# Mutating a nanobody against a bacterial amidohydrolase-related protein

The target was a bacterial amidohydrolase-related domain-containing protein.

Target sequence: MRYFDINAWLGEWPFRSLRDNTPDALIARLERAGIGSAAVSQIEGMFHRHPQPANEKLAVAVAPHPDKLVPIATINPRFPKWEVDLTRCQEDLGMRGVRLFPQYHDYPVDGPEGRRVIGACRERGLPVFIPHRVEDVRQRNWMDPGRVVDLNQVANVISSEPEATVVIPNARSLASTPLLNRREIRDQSWYFDLSLAEVHYVLHQSVDRMTDLAEFIEQGGEQHLLFGTHAPFSYPSAARVKSAVLPVNAETLEDICYNRAAQILGL

Starting nanobody, numbered sequentially along the chain: DVQLVESGGGLVQPGGSLRLSCAASESISKNRLIAWYRQGPGEQRELVAVILNEELIDYADSVKGRFTISRDNAKNMVYLLMSNLRPEDTAVYYCNRGAGSPWGQGTQVTVSS

In silico complex, binder last:
Amino acid sequence: MRYFDINAWLGEWPFRSLRDNTPDALIARLERAGIGSAAVSQIEGMFHRHPQPANEKLAVAVAPHPDKLVPIATINPRFPKWEVDLTRCQEDLGMRGVRLFPQYHDYPVDGPEGRRVIGACRERGLPVFIPHRVEDVRQRNWMDPGRVVDLNQVANVISSEPEATVVIPNARSLASTPLLNRREIRDQSWYFDLSLAEVHYVLHQSVDRMTDLAEFIEQGGEQHLLFGTHAPFSYPSAARVKSAVLPVNAETLEDICYNRAAQILGL
Amino acid sequence: DVQLVESGGGLVQPGGSLRLSCAASESISKNRLIAWYRQGPGEQRELVAVILNEELIDYADSVKGRFTISRDNAKNMVYLLMSNLRPEDTAVYYCNRGAGSPWGQGTQVTVSS
Repeated sequence: MRYFDINAWLGEWPFRSLRDNTPDALIARLERAGIGSAAVSQIEGMFHRHPQPANEKLAVAVAPHPDKLVPIATINPRFPKWEVDLTRCQEDLGMRGVRLFPQYHDYPVDGPEGRRVIGACRERGLPVFIPHRVEDVRQRNWMDPGRVVDLNQVANVISSEPEATVVIPNARSLASTPLLNRREIRDQSWYFDLSLAEVHYVLHQSVDRMTDLAEFIEQGGEQHLLFGTHAPFSYPSAARVKSAVLPVNAETLEDICYNRAAQILGL
Repeated sequence: DVQLVESGGGLVQPGGSLRLSCAASESISKNRLIAWYRQGPGEQRELVAVILNEELIDYADSVKGRFTISRDNAKNMVYLLMSNLRPEDTAVYYCNRGAGSPWGQGTQVTVSS
């Protein structure tokens, strides 16, 4: 089984130290968990009004590992001339997708700014990453301004851009998500990753089965799943454990763990 | 997609020099990240040099001071000038656009007396 991590990070988190946040260290950590490659974003971009210097740093940082690390740009649609930055990210920096931080860059994802950047990504064939959250609530620092991104707003923007590909890392309670129960978007190209799903099953061993993911899959949600770890915020082995017990056939598991991500990123 | 073609390899004695060329099959941005890599016998492929633009250039420690990456935007070419070559520089050399881009055939450099 090949594994592609759709949701990994490089750089410094200002609210706590992260281990294995450099390219070599992250790769070594992922490889110890049997994960051969990852999509990565530069953390610092979410804390800058002009994230392009962070994108340039990312492009250079992944250069030693072109077969293992796939860079995902940070774009702030509130920064003037963000379209020039987007074009440079795709054409010059080799970015294979765009990650948005509506909560850190202070805009509603389904407002004019969010809709414009998502439309621009769709036109360019770039997937858009809209993390539901960054830090887990149990570790979130009181000074961290990031709140969850409202999944109803994400559903609104997906509805308005039916040909866009949207990845939504770090969601929980997938079985009750507004995305599955909105019929007009149910079959569109939106995806959740495994990173923060079923945390209690992995951490406490007192939960003997994954009920949320099982129910999500039973509702027909398996086509909307991707493998992801949230490394280095989280341990990659947690996602490997979840993937090993997913109630899906082998072909679907290969899609969740590798093939779907490769198709989304144009690999 | 844009293909990159490596050339300029060959057999050279220790202390010698070679200039490798990376030609793009069609016009690419003058600011496009291009990197040189090498893979020696039985070794993993490793980064040698990277150029984002003329102000952002970096080298592997093993070649710093001996190799120079440069770009000629008028000719749509990226070069690797290799000086003071050593037997351990023997490898197939590749240029690549990074981020999962396909690899070319490479160009063989052999440093032997």

All structures and binding outcomes here were predicted by computation, not measured.

## Arg32 to Met and Leu52 to Lys

Arg32 to Met with Leu52 to Lys: a better predicted binder, and the new baseline. In CDR1, Arg32 had rested against the target's Asp92, whereas Met only grazed that region. In CDR2, Lys52 kept leucine's contact with the target's Leu93 and turned a packing contact with Glu56 into a salt bridge, though it also approached the like-charged Arg88.

Elsewhere, the binder's Asn31 gained a backbone hydrogen bond to the target's Arg88, and the binder's Arg97 bonded to the backbone of Glu91. The new charge pair may have helped, but neither mutation was tested alone.

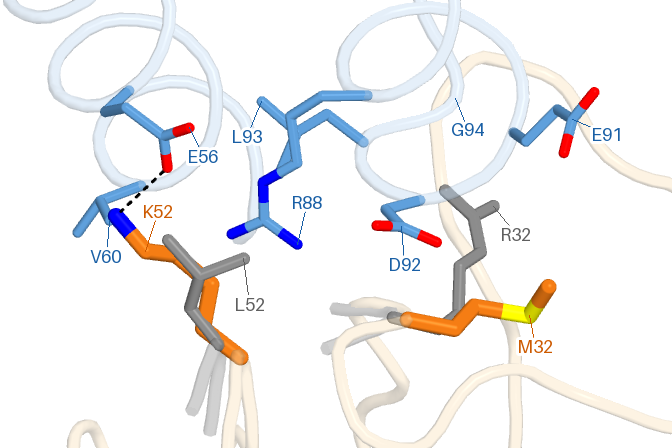
Arg32 to Met and Leu52 to Lys near the target's Glu56, Arg88, Asp92 and Leu93, with old side chains gray, new ones orange and target residues blue. In every panel, a dashed line is a polar contact in that particular model; the text follows the consensus of the predictions, so the two can differ.

## Met32 to Ile

The Met32 to Ile mutant was compared with the baseline, and its predicted binding was worse. Ile pressed against the target's Asp92, which Met had only brushed, and the binder's Lys52 picked up a contact with Val60. More contact was no advantage, perhaps because a branched hydrocarbon makes a poor neighbor for a carboxylate. Met32 stayed.

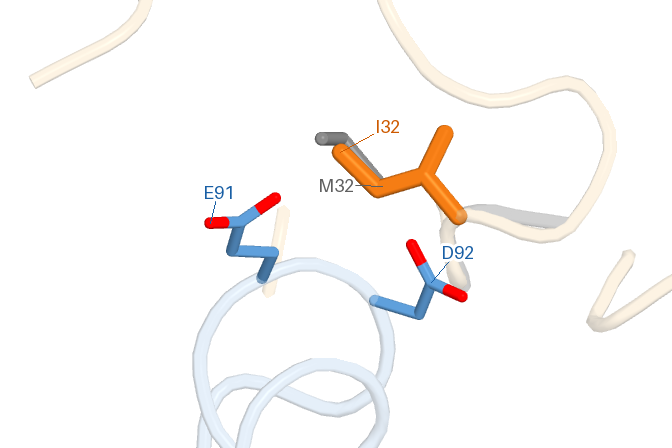
Met32 to Ile beside the target's Glu91 and Asp92.

## Asn31 to His

Predicted binding verdict for Asn31 to His: worsened. This CDR1 position kept its backbone hydrogen bond to the target's Arg88, so the contacts did not explain the decline. Asn31 was retained.

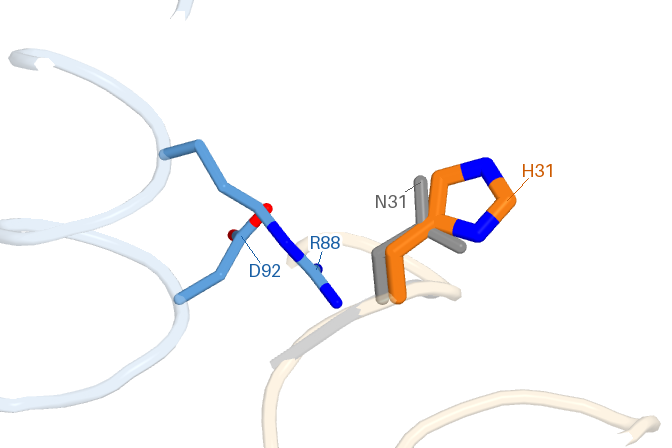
Asn31 to His near the target's Arg88 and Asp92.

## Gly100 to Ile

With Gly100 to Ile, the mutant was predicted to bind far more weakly than the baseline. Gly100, in CDR3, had made a backbone-to-backbone hydrogen bond with Pro66 in a target loop. The mutant could not be placed reliably on the target and was dropped. Isoleucine branches right next to the backbone, which may have been hard to accommodate at such close range.

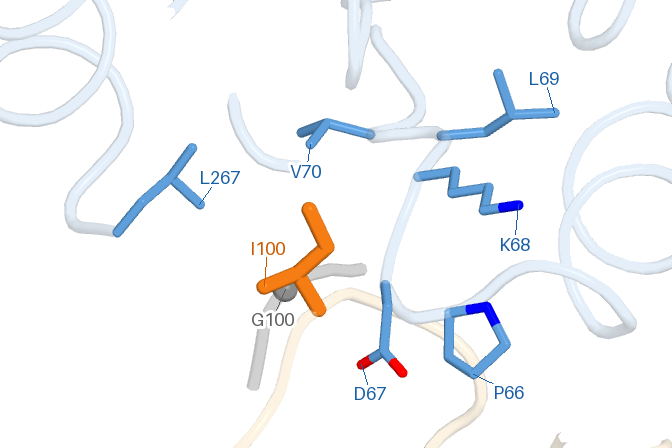
Gly100 to Ile near the target's Pro66, Asp67, Val70 and Leu267.

## Asn53 to Gln and Ser101 to Asp

Following Asn53 to Gln and Ser101 to Asp, the modelled complex was far less stable. In CDR2, Gln53 skimmed the target's Arg88 just as Asn had. In CDR3, Asp101 replaced serine's faint contact with the target's Arg96 with a salt bridge. That looked attractive, yet the pair fared badly, and the contacts did not show which mutation was responsible. Neither was kept.

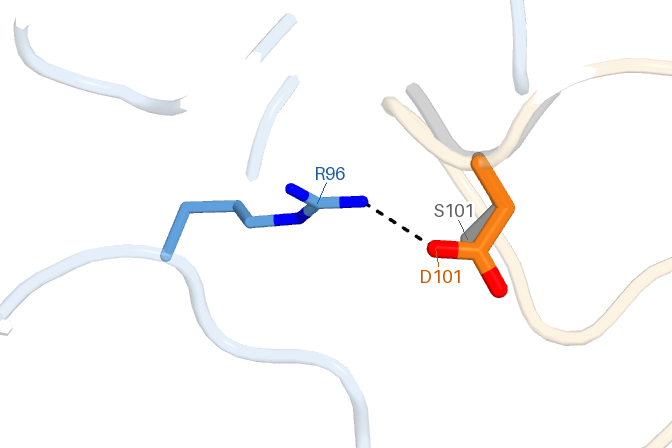
Ser101 to Asp beside the target's Arg96.

## Ser101 to Leu

Ser101 to Leu: a worse predicted binder. Ser had lightly touched the target's Arg96, while Leu found no lasting partner. The binder's Leu33 and Arg97 gained contacts with the target's Leu93 and Gly94, respectively, but Lys52 lost its hold on Leu93. A hydrophobic side chain with nothing to bury against probably offered little, and Ser101 stayed.

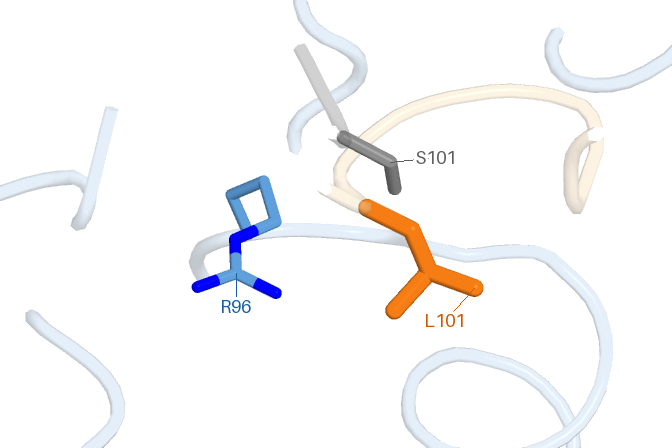
Ser101 to Leu near the target's Arg96.

## Arg97 to Tyr and Gly98 to Trp

The mutant carrying Arg97 to Tyr and Gly98 to Trp was predicted to bind far worse than the baseline. Arg97 had hydrogen-bonded to the backbone of the target's Glu91, and Gly98 had sat just within reach of Pro66. With these aromatic rings in CDR3, no dependable binding arrangement emerged. Crowding, loss of the arginine's bond, or both could have been responsible, and the pair was discarded.

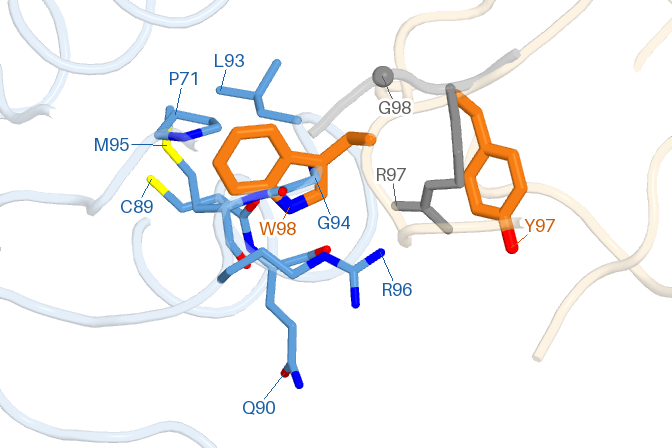
Arg97 to Tyr and Gly98 to Trp, laid onto the earlier design's pose, near the target's Pro71, Gln90, Gly94 and Arg96.

## Ser101 to Glu

For Ser101 to Glu, predicted binding worsened greatly. Where Ser had only grazed the target's Arg96, Glu made a backbone hydrogen bond to it and lay against Leu267, without forming a salt bridge. Placing an unpaired charge beside a hydrophobic residue may have been costly. Both mutants with an acid here had fared badly despite the nearby arginine, and the baseline stood.

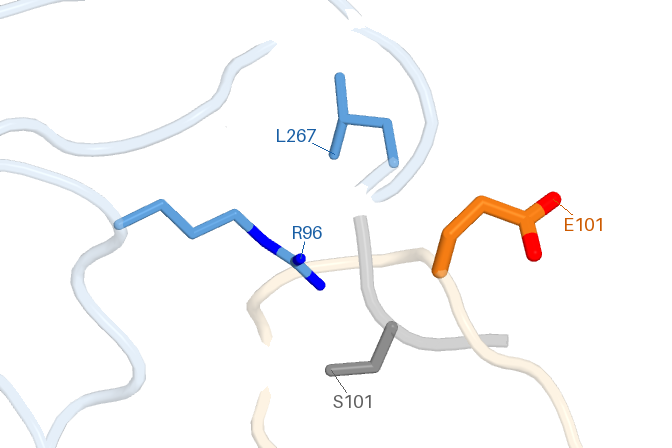
Ser101 to Glu with the target's Arg96 and Leu267.

## Asn53 to Leu and Gly100 to Asp

Set against the baseline, the mutant with Asn53 to Leu and Gly100 to Asp was expected to bind far more weakly. Asn53 had been marginal, just reaching the target's Arg88, while Gly100 had bonded backbone to backbone with Pro66. The mutant's position on the target was uncertain, so there were no trustworthy new contacts to separate the two effects. Both mutations were set aside.

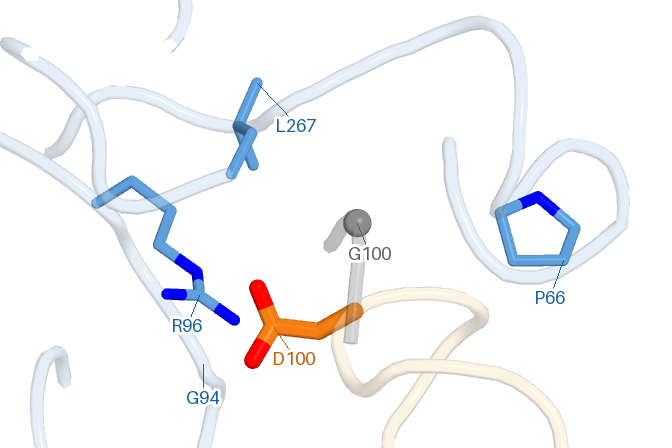
Gly100 to Asp, laid onto the earlier design's pose, near the target's Pro66, Arg96 and Leu267.

## Leu33 to Met

After Leu33 to Met, the complex was predicted to be more stable. This CDR1 residue kept its contact with the target's Ala59 and its backbone-to-backbone hydrogen bond with Asp92, and now also reached Leu93. Ala59 and Leu93 are nonpolar helix residues, and the longer, more flexible methionine probably spanned them better than leucine did. This mutant became the baseline.

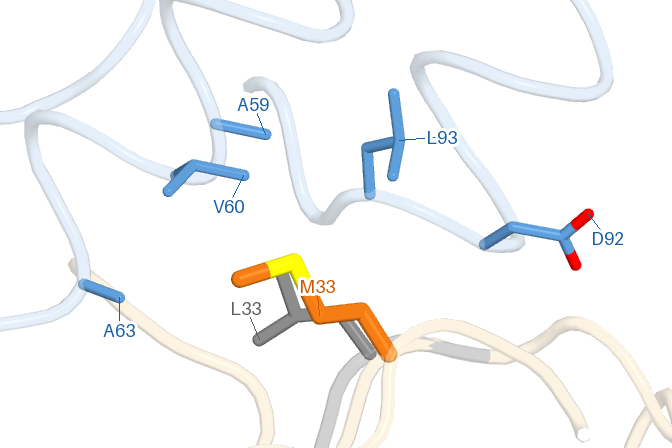
Leu33 to Met among the target's Ala59, Val60, Asp92 and Leu93.

## Asn31 to Leu

Asn31 to Leu: a far worse predicted binder. The backbone hydrogen bond to the target's Arg88 survived again. Farther away, the binder's Trp103 lost its packing against Asp67, while Lys52 moved away from the like-charged Arg88. With both His and Leu faring worse, the small polar amide seemed to matter, although the contacts did not reveal why. Asn31 stayed.

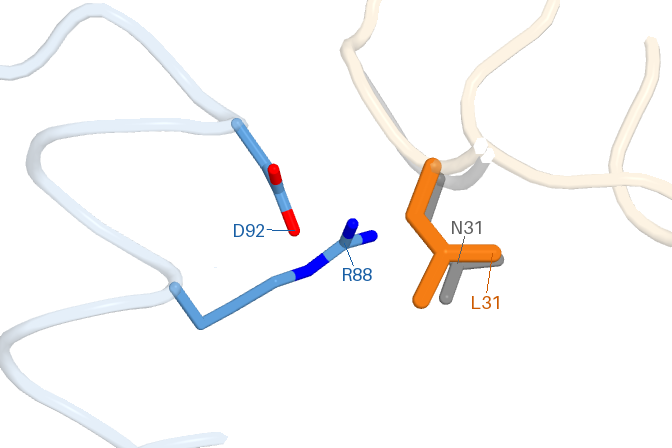
Asn31 to Leu near the target's Arg88 and Asp92.

## Arg97 to Lys and Ala99 to Asp

Compared with the baseline, the mutant with Arg97 to Lys and Ala99 to Asp had far worse computed binding. Arg97 had bonded to the backbone of the target's Glu91. Ala99 had nestled against Pro66 and Val70, with a backbone hydrogen bond to Arg96. The mutant yielded no reliable model of the complex and was dropped. Lys keeps arginine's charge but has less reach, and Asp brings charge to a nonpolar spot, so either could have done the damage.

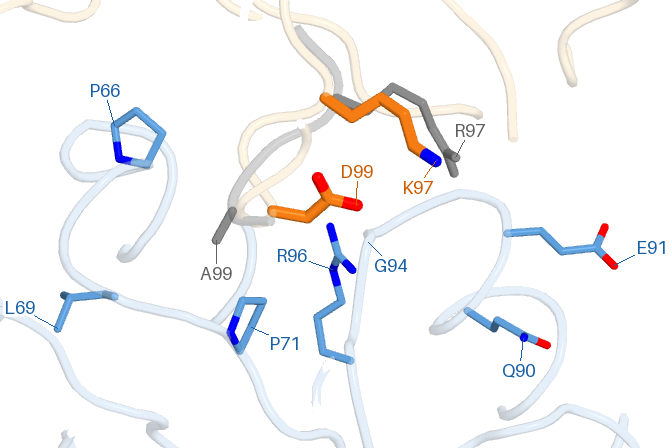
Arg97 to Lys and Ala99 to Asp near the target's Pro66, Pro71, Glu91 and Arg96.

## Gly100 to Asp

The predicted verdict on Gly100 to Asp alone: greatly worsened. In this baseline, Gly100 made a backbone hydrogen bond to the target's Arg96. With Asp, the nanobody again could not be positioned with confidence, and the mutation was rejected. Asp100 was thus enough to upset the model without any change at position 53, perhaps because its carboxylate lay near the target's hydrophobic Leu267.

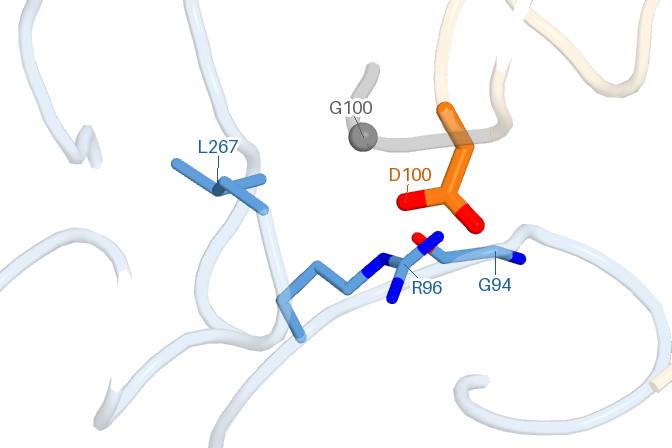
Gly100 to Asp, laid onto the earlier design's pose, near the target's Gly94, Arg96 and Leu267.

## Gly100 to Met

With Gly100 to Met, the mutant was predicted to bind more tightly than the baseline, and it took that place. Glycine's backbone bond to the target's Arg96 gave way to a backbone-to-backbone bond with Pro66, and the new side chain settled against Phe4, Ser37, Asp67, Val70 and Leu267. The binder's Ala99 shifted from Val70 to Pro71, and Lys52 gained contact with Val60.

Methionine apparently filled a largely hydrophobic pocket that glycine had left empty. Being unbranched and uncharged, it could plausibly enter where Ile and Asp could not.

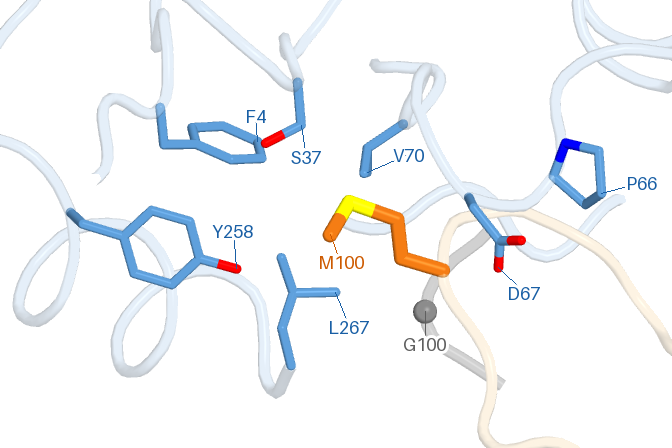
Gly100 to Met among the target's Phe4, Ser37, Pro66, Asp67, Val70 and Leu267.

## Met32 to Phe and Ser101 to Leu

Following Met32 to Phe and Ser101 to Leu, the computed complex was less stable. Like Met, Phe32 only skirted the target's Glu91 and Asp92. Ser101 by now hydrogen-bonded to the target's Arg96, and Leu reduced that to a glancing touch. The binder's Ala99 traded its Pro71 contact and its bond to Arg96 for simple packing against Arg96.

Lys52 gained contact with the target's Leu93, and Arg97 bonded to the backbone of Asp92, but these gains evidently did not compensate. Leu101 had already fared worse alone, so Phe32 could not be judged separately. Neither was kept.

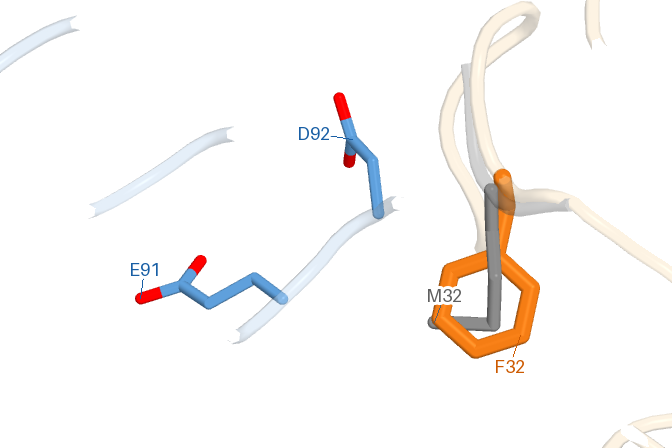
Met32 to Phe beside the target's Glu91 and Asp92.

## Ala99 to Gly and Ser101 to Ala

Ala99 to Gly with Ser101 to Ala: a worse predicted binder. Ala99 had leaned on the target's Pro71 and made a backbone bond to Arg96, whereas Gly instead bonded backbone to backbone with Asp67. Ala101 still reached Arg96 through a backbone hydrogen bond, but lacked serine's hydroxyl. Either trimmed side chain, or a floppier CDR3, could account for the decline. The baseline was unchanged.

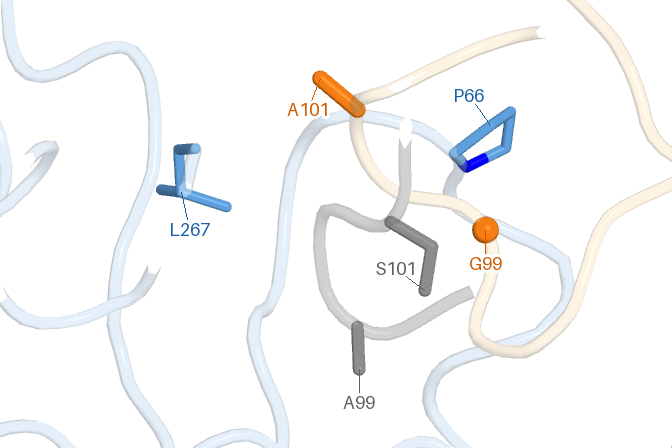
Ala99 to Gly and Ser101 to Ala, with the old binder laid onto the new pose, near the target's Pro66 and Leu267.

## Arg97 to Gly

When the Arg97 to Gly mutant was compared with the baseline, its predicted binding was far worse. The hydrogen bond to the backbone of the target's Glu91 vanished, and Gly made no consistent contact. The binder's Met32 moved against Asp92, while Lys52 lost Val60 and Met100 lost Ser37. Tested alone, this mutation suggested that arginine anchored CDR3 and steadied the wider interface, consistent with both earlier substitutions here. Arg97 stayed.

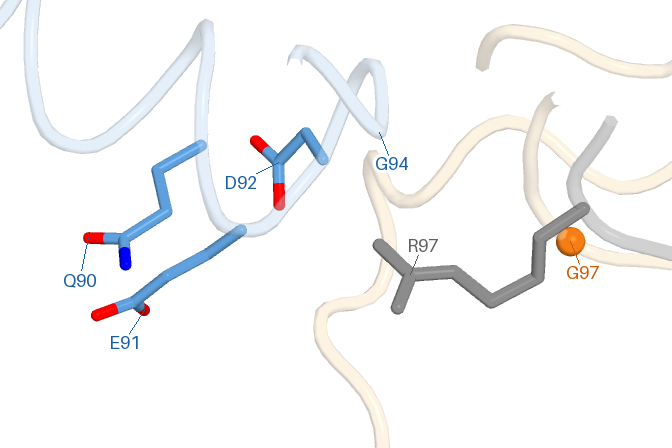
Arg97 to Gly near the target's Gln90, Glu91, Asp92 and Gly94.

## What the target wants from a binder

The best design combined Arg32 to Met, Leu33 to Met, Leu52 to Lys and Gly100 to Met. It was predicted to bind far better than the starting nanobody, with a confidently modelled interface.

Final sequence: DVQLVESGGGLVQPGGSLRLSCAASESISKNMMIAWYRQGPGEQRELVAVIKNEELIDYADSVKGRFTISRDNAKNMVYLLMSNLRPEDTAVYYCNRGAMSPWGQGTQVTVSS

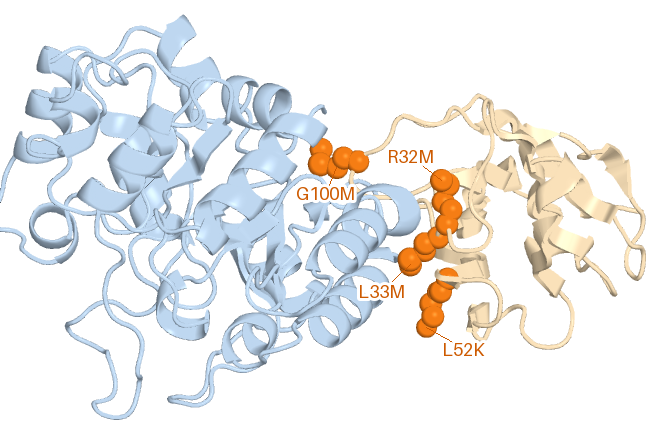
The final complex, with the target pale blue, the binder pale orange and side chains that differ from the start as orange spheres.

The predictions favored flexible hydrophobic side chains at two binder positions: Met33 against the target's Ala59 and Leu93, and Met100 in the pocket around Phe4, Val70 and Leu267. Met32 and Lys52 were supported as a pair. In the final model Lys52 lay against the target's Val60, and its earlier salt bridge was no longer evident.

They also favored keeping Arg97 for the target's Glu91 backbone, Asn31 beside Arg88, a small Ala99 against Pro71 and a small polar Ser101 at Arg96. Binder positions that were never mutated completed the interface. Asp1 and Arg45 formed salt bridges with the target's Arg96 and Asp67, respectively, Ser29 bonded to Asp92, and Tyr37, Leu47 and Trp103 covered the stretch from Ala63 to Asp67.

The predictions argued against acids at binder positions 99 to 101, even with the target's Arg96 close by, although Asp99 and Asp101 were tested only alongside other mutations. They also disfavored Ile at 32 or 100, Leu at 101, and every replacement tried for Asn31 or Arg97.